User: A phenylalanine sits on a loop at the edge of this site, just ahead of a helix rich in aromatic rings. The target is an acyl-CoA thioesterase from Pseudomonadota, and the binder is a 78-residue helical minibinder.

Target sequence: MSFSLRLPVRFAHVDAAGIVFYPRYFEMLNAAVEDWFAARTGIGFAELHLERGLGVPTVKIDSQFVAPSRLGDMLTITITVERLGESSCALRYAIECNGEDRVRASAVLVCMNLDTGKSTPWPAAIRDRLAATDMIAIQSVA

Starting binder: MSEVYKKLLEIYEKMYKELEKKSKEAPNLEKYKEMMKIEKEMAQNPELKKILKEHFGIEVDEKTNVFAVIYSLLKLNQ

Here is the predicted structure of the unmutated complex.
Amino acid sequence: MSFSLRLPVRFAHVDAAGIVFYPRYFEMLNAAVEDWFAARTGIGFAELHLERGLGVPTVKIDSQFVAPSRLGDMLTITITVERLGESSCALRYAIECNGEDRVRASAVLVCMNLDTGKSTPWPAAIRDRLAATDMIAIQSVA
Amino acid sequence: MSEVYKKLLEIYEKMYKELEKKSKEAPNLEKYKEMMKIEKEMAQNPELKKILKEHFGIEVDEKTNVFAVIYSLLKLNQ
Repeated sequence: MSFSLRLPVRFAHVDAAGIVFYPRYFEMLNAAVEDWFAARTGIGFAELHLERGLGVPTVKIDSQFVAPSRLGDMLTITITVERLGESSCALRYAIECNGEDRVRASAVLVCMNLDTGKSTPWPAAIRDRLAATDMIAIQSVA
Repeated sequence: MSEVYKKLLEIYEKMYKELEKKSKEAPNLEKYKEMMKIEKEMAQNPELKKILKEHFGIEVDEKTNVFAVIYSLLKLNQ
């Protein structure tokens, strides 16, 4: 199941030429991942961090910048789960405007123990929700 | 804040300043190509590779944008 959101390109996102500044794309993607994770699992990153001592950082991301995005563009950011591992999750990102590609990326997230800085298996409840959400979405018409 | 996160922030801020300079110099899509070159060059830095591997178990390869990885890690130091 894919997740998407819409985000207007604002003044805070662009450089003097009105083009999205490179770091802003990764900020947009990280924020979209937070929203995706909460929607998919029912557990937000704040609860995960503050109450469970866990984080979900990006440990690998490869991106292709296809075309610039400009002030006033309405971006659609789409997240697709490609693979769920015991301690990891592979995602594909697409940022589009009016159906035209702007950024493509592939990323790996890990479940990380914040005390050790090392990856750790997903808690069972979270792993079940990550896996079950795809099946629930398929059955939603019934 | 641990000394590891302080060092990551220092590296991040250095890259960020270089990206700002490049955004003023190159038009349009060429800005992104030059910005990717900055992070690819930093990805070869032995100190950064050591920090990522030893503290976080992260291996850097050609599919690892270290700017984005460091940004993500720094958000965990709240």

How should I read the effect of each swap?

Expert: The structures and outcomes all come from computation, and no experiment backs them. Each step alters the binder and is compared with the baseline, the best design up to that point.

User: Is the binder worse with aspartate in place of Asn65?

Expert: Yes, it is predicted to bind worse. In this binder loop, aspartate keeps the hydrogen bonds to the target's Tyr22 and Ile61 backbone and still touches Phe26, but stops packing against Ile61. A charge may be unwelcome among such hydrophobic neighbours.

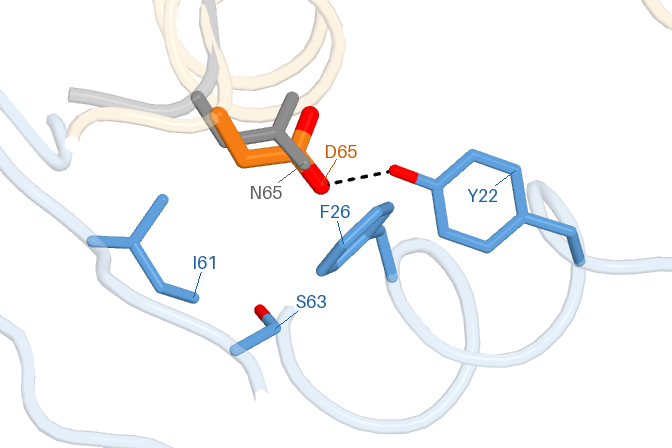
Aspartate in place of Asn65 near the target's Tyr22, Phe26 and Ile61, with the old side chain gray, the new one orange and target residues blue. Only one of the repeated predictions is pictured each time, with dashes for its possible hydrogen bonds; only those that persist from model to model count as bonds in the text.

User: Do arginine in place of Glu20 and leucine in place of Met36 make a better or a worse binder?

Expert: Neither; predicted binding stays comparable, so the baseline stands. In the first helix, arginine still rests on the target's Phe21, the loop phenylalanine, but brings a like charge near Arg24. In the second, leucine covers the target's Tyr22 and Phe65 as methionine does. Either swap could be masking the other's effect.

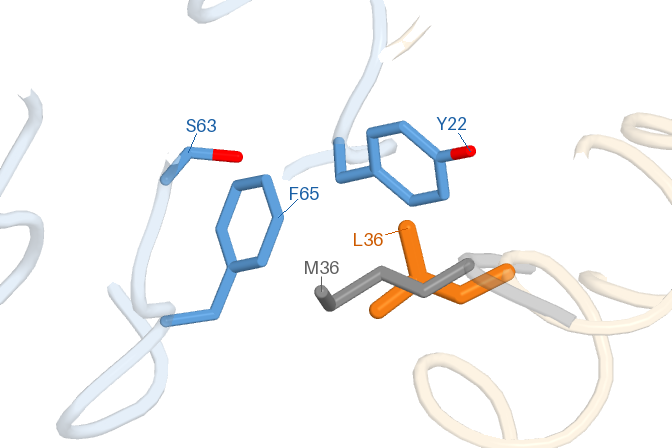
Leucine in place of Met36, with the target's Tyr22, Ser63 and Phe65.

User: What happens to binding with aspartate in place of Ser23?

Expert: It is predicted to go up, and this becomes the baseline. Serine, in the first helix, touches only the target's Phe21, while aspartate also reaches Asp15. The extra packing may help, but neighbouring negative charges would normally repel, so the contacts leave the gain partly unexplained.

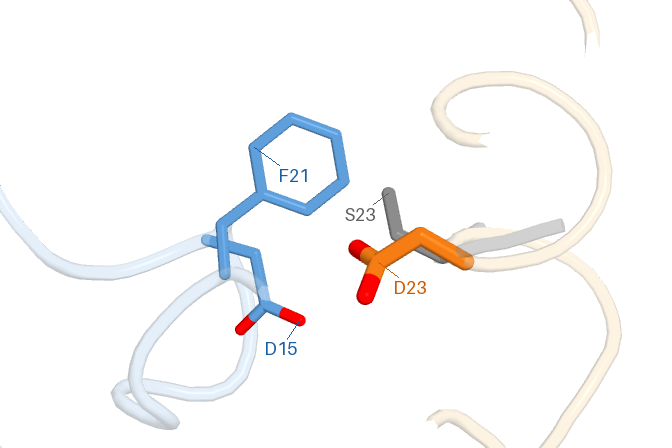
Aspartate in place of Ser23, with the target's Asp15 and Phe21.

User: What is the expected affinity change with leucine in place of Tyr16?

Expert: A predicted decrease. This first-helix tyrosine lies against the target's Phe21 and Pro23 and hydrogen-bonds to Arg24. Leucine keeps the packing but cannot make that bond, which suggests the position needs more than a greasy side chain.

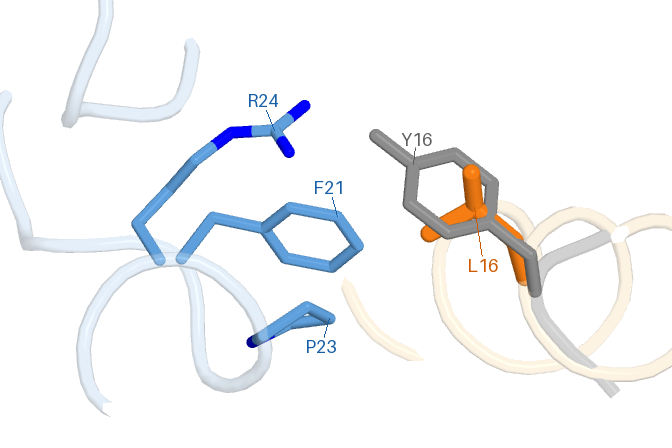
Leucine in place of Tyr16, with the target's Phe21, Pro23 and Arg24.

User: Does lysine in place of Tyr71 make this a weaker binder?

Expert: Yes, far weaker by prediction. Tyrosine, in the fourth helix, lies against the target's Glu27 and Asn30. Lysine might seem a natural partner for the glutamate, yet the variant cannot be placed reliably on the target, so its contacts are unknown. The broad ring probably supplies support that a flexible chain cannot.

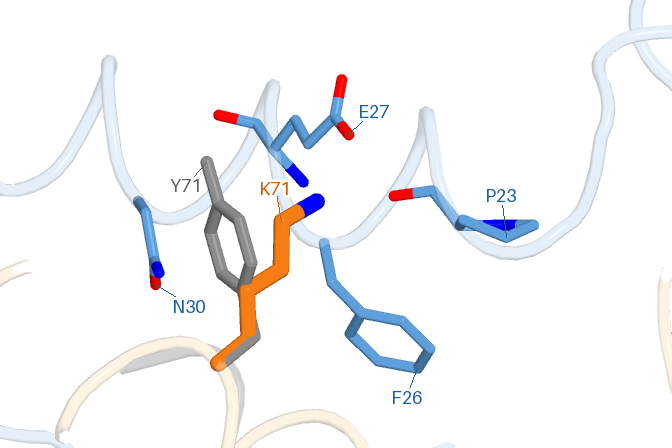
Lysine in place of Tyr71, overlaid on the earlier design's pose, with the target's Phe26, Glu27 and Asn30.

User: What's the verdict on isoleucine in place of Met35?

Expert: Neutral: predicted binding is about the same, and methionine stays. From the second helix, methionine touches the target's Phe21 and Tyr22, whereas the shorter, branched isoleucine reaches only Tyr22. Contact with Phe21 from here appears dispensable.

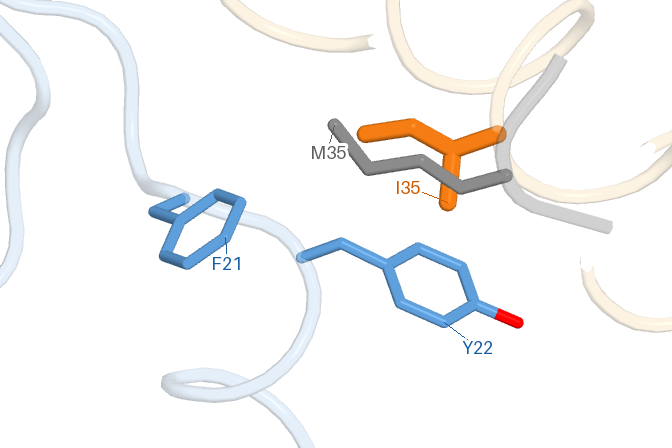
Isoleucine in place of Met35, with the target's Phe21 and Tyr22.

User: Is the binder worse than the baseline with phenylalanine in place of Tyr32 and arginine in place of Ser72?

Expert: Yes, it is predicted to bind far worse. The second-helix tyrosine nestles among the target's Tyr22, Tyr25, Phe65 and Pro68 and hydrogen-bonds to the Val20 backbone. The fourth-helix serine sits against the target's Pro57 and Thr58, bonding to the latter's backbone. The variant has no trustworthy modelled position. Losing the hydroxyls or crowding in an arginine could be responsible, but neither swap can be singled out.

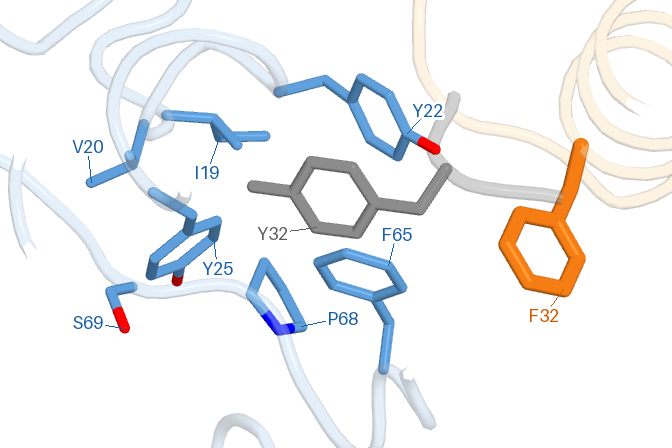
Phenylalanine in place of Tyr32, overlaid on the earlier design's pose, with the target's Val20, Tyr22, Tyr25, Phe65 and Pro68.

User: Does histidine in place of Lys63 give a better or a worse binder?

Expert: Neither; it is comparable in the prediction and is not kept. This loop lysine touches the target's Asp62. Histidine keeps that contact, adds packing on Lys60, and forms hydrogen bonds to Asp62 and, backbone to backbone, to Ile61. Such bonds may do little more than replace bonds to water.

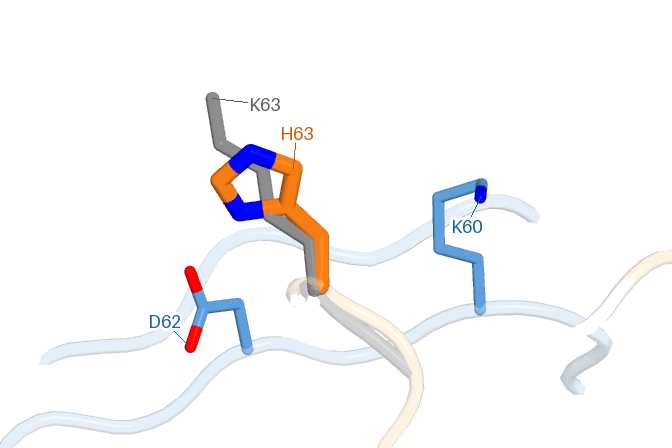
Histidine in place of Lys63, with the target's Lys60 and Asp62.

User: What happens to binding with lysine in place of Glu20?

Expert: It likely goes down, and by a lot. Both side chains rest on the target's Phe21, and elsewhere the binder's Tyr32 loses touch with the target's Pro68. That hardly explains so large a drop. Positive charge alone is a doubtful reason too, since arginine here is tolerated alongside leucine in place of Met36.

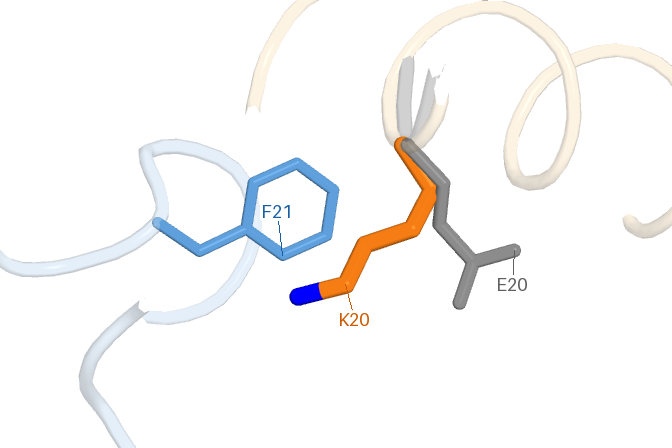
Lysine in place of Glu20, with the target's Phe21.

User: What is the expected affinity change with methionine in place of Leu29 and methionine in place of Phe67?

Expert: A predicted increase, so both join Asp23 in the baseline. In the second helix, Met29 covers the same target stretch as leucine, Phe65 through Pro68. In the fourth, Met67 keeps phenylalanine's contact with the target's Pro23 but gives up Phe26. Nearby, the binder's Tyr16 and Tyr32 gain packing on the target's Arg24 and Ile19, and the hydrogen bond to the target's Tyr22 passes from the binder's Asn65 to its Glu39. Flexible methionines may let the helices settle better, though the credit belongs to the pair.

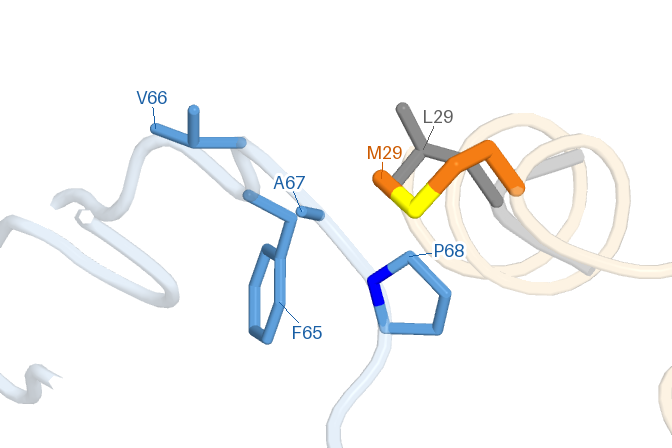
Methionine in place of Leu29, with the target's Phe65, Val66, Ala67 and Pro68.

User: Does phenylalanine in place of Leu19 weaken the binder?

Expert: Not weaker, just equivalent in the prediction, so leucine remains. Either side chain reaches from the first helix to the target's Phe21 and Tyr22. Hydrophobic cover seems sufficient here, with no evident reward for a ring.

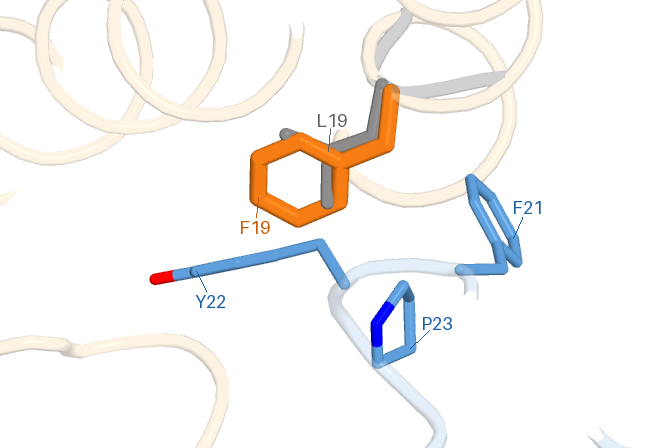
Phenylalanine in place of Leu19, with the target's Phe21, Tyr22 and Pro23.

User: What's the verdict on arginine in place of Tyr16?

Expert: Unfavourable, with weaker predicted binding. Tyrosine packs against the target's Phe21, Pro23 and Arg24 and hydrogen-bonds to that arginine, while the replacement only grazes Phe21. Together with the leucine result, this suggests that the position suits a ring with a polar tip.

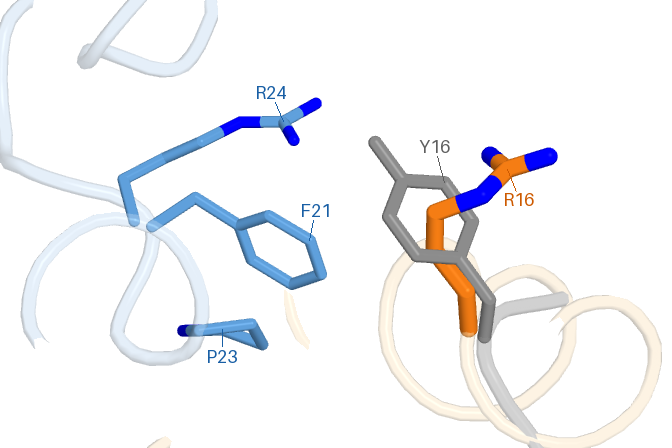
Arginine in place of Tyr16, with the target's Phe21, Pro23 and Arg24.

User: Is the binder worse with isoleucine in place of Ala68 and methionine in place of Gln78?

Expert: Yes, it is predicted to bind worse. Isoleucine, in the fourth helix, touches the target's Phe26 and Ile61 just as alanine does, but the binder's Ser72 stops packing against the target's Thr58. At the binder's tail, methionine settles on the target's His49, which glutamine only brushes. Added bulk at position 68 may nudge the helix away, although the two swaps cannot be separated.

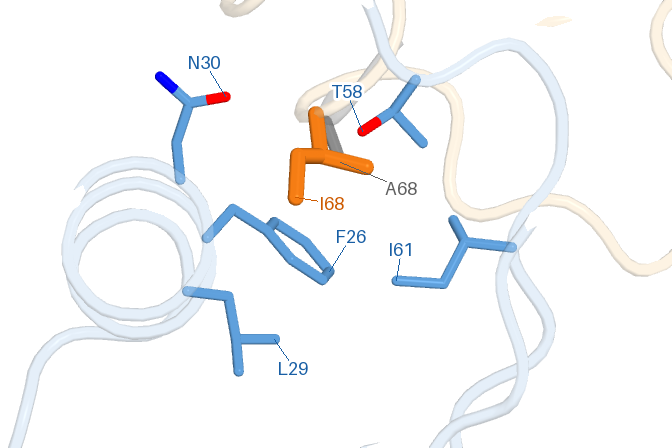
Isoleucine in place of Ala68, with the target's Phe26, Thr58 and Ile61.

User: Do phenylalanine in place of Glu39 and leucine in place of Ala68 make a better or a worse binder?

Expert: A far worse binder, according to the prediction. In the second helix, phenylalanine still touches the target's Tyr22 but loses glutamate's hydrogen bond to it. Leucine adds the target's Thr58 to alanine's contacts with Phe26 and Ile61. Both designs that enlarge Ala68 fare poorly, which hints at a tight space, but each carries a second swap.

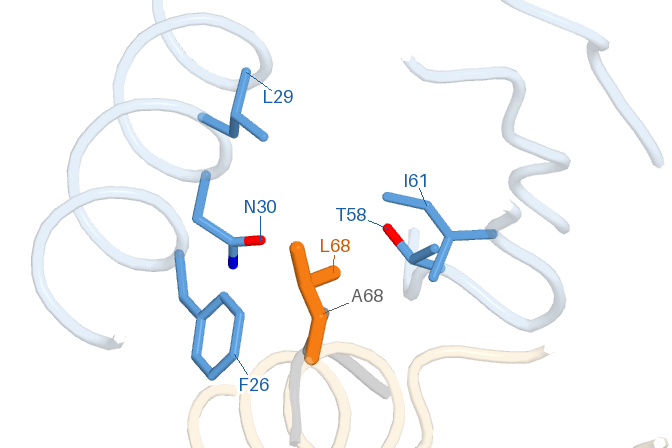
Leucine in place of Ala68, with the target's Phe26, Thr58 and Ile61.

User: What happens to binding with aspartate in place of Glu54?

Expert: It likely stays put, and glutamate is retained. This third-helix residue hydrogen-bonds to the target's Lys118 through its own backbone, so a shorter side chain leaves the bond intact.

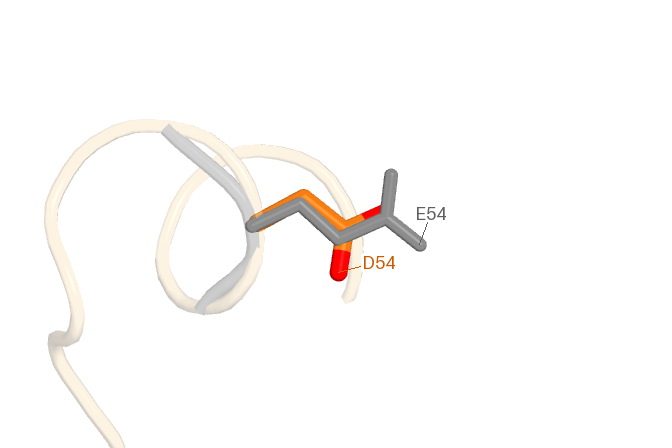
Aspartate in place of Glu54, with no target residue near enough to be drawn.

User: What is the expected affinity change with glutamine in place of Asp23?

Expert: A predicted decrease. Glutamine still touches the target's Asp15 and Phe21, and even replaces the like-charge pairing with a hydrogen bond to Asp15. However, the binder's Asn28 loses its bond to the target's Arg70, while the binder's Tyr16 and Tyr32 lose packing on Arg24 and Ile19. Aspartate may position the surrounding residues better than either serine or glutamine, though its own contacts do not show why.

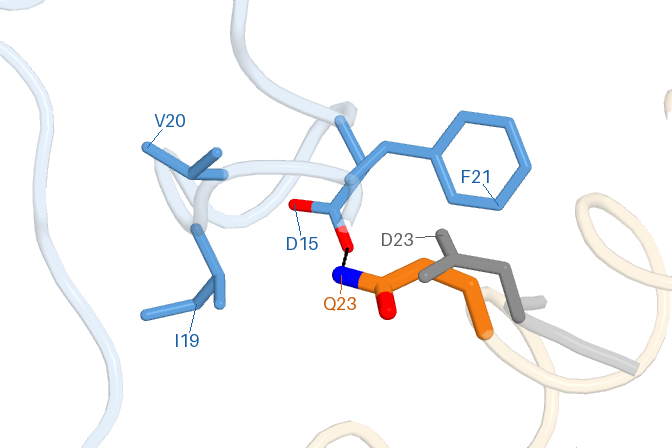
Glutamine in place of Asp23, with the target's Asp15, Ile19, Val20 and Phe21.

User: Which design comes out best overall?

Expert: The one with aspartate in place of Ser23 and methionine in place of both Leu29 and Phe67. It is predicted to bind far better than the start, with a confidently modelled interface.

Final binder: MSEVYKKLLEIYEKMYKELEKKDKEAPNMEKYKEMMKIEKEMAQNPELKKILKEHFGIEVDEKTNVMAVIYSLLKLNQ

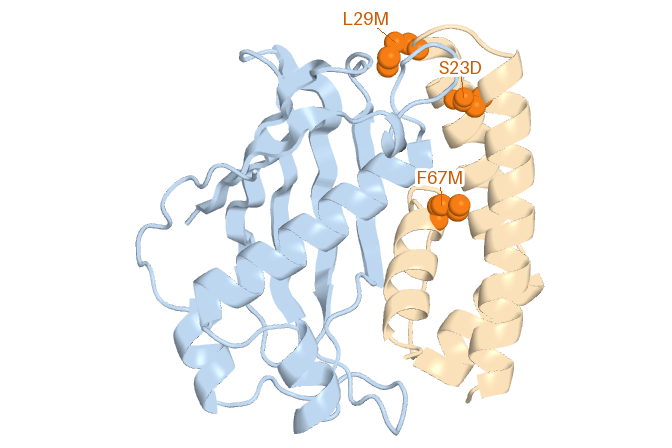
The whole final complex, with the target pale blue, the binder pale orange and the side chains that differ from the start as orange spheres.

User: So what does this target want from a binder?

Expert: The predictions favour hydrophobic cover over the target's Phe21, Tyr22, Phe26 and Phe65, secured by well-placed hydrogen bonds. On the binder, they favour tyrosine at 16 and 71, aspartate at 23, glutamate over lysine at 20, and neutral asparagine at 65. Methionines at 29 and 67 are favoured as a pair. The binder's Tyr32, Glu39, Ala68 and Ser72 look worth keeping, though that evidence comes only from paired swaps. Positions 19 and 35 accept the other hydrophobic side chains tried, and 54 and 63 also show some freedom.

The predictions argue against trading the interface tyrosines for non-aromatic chains and, more tentatively, against adding bulk where the binder's small Ala68 and Ser72 face the target. They also caution against choosing a swap merely because it adds a contact or seems to match a charge.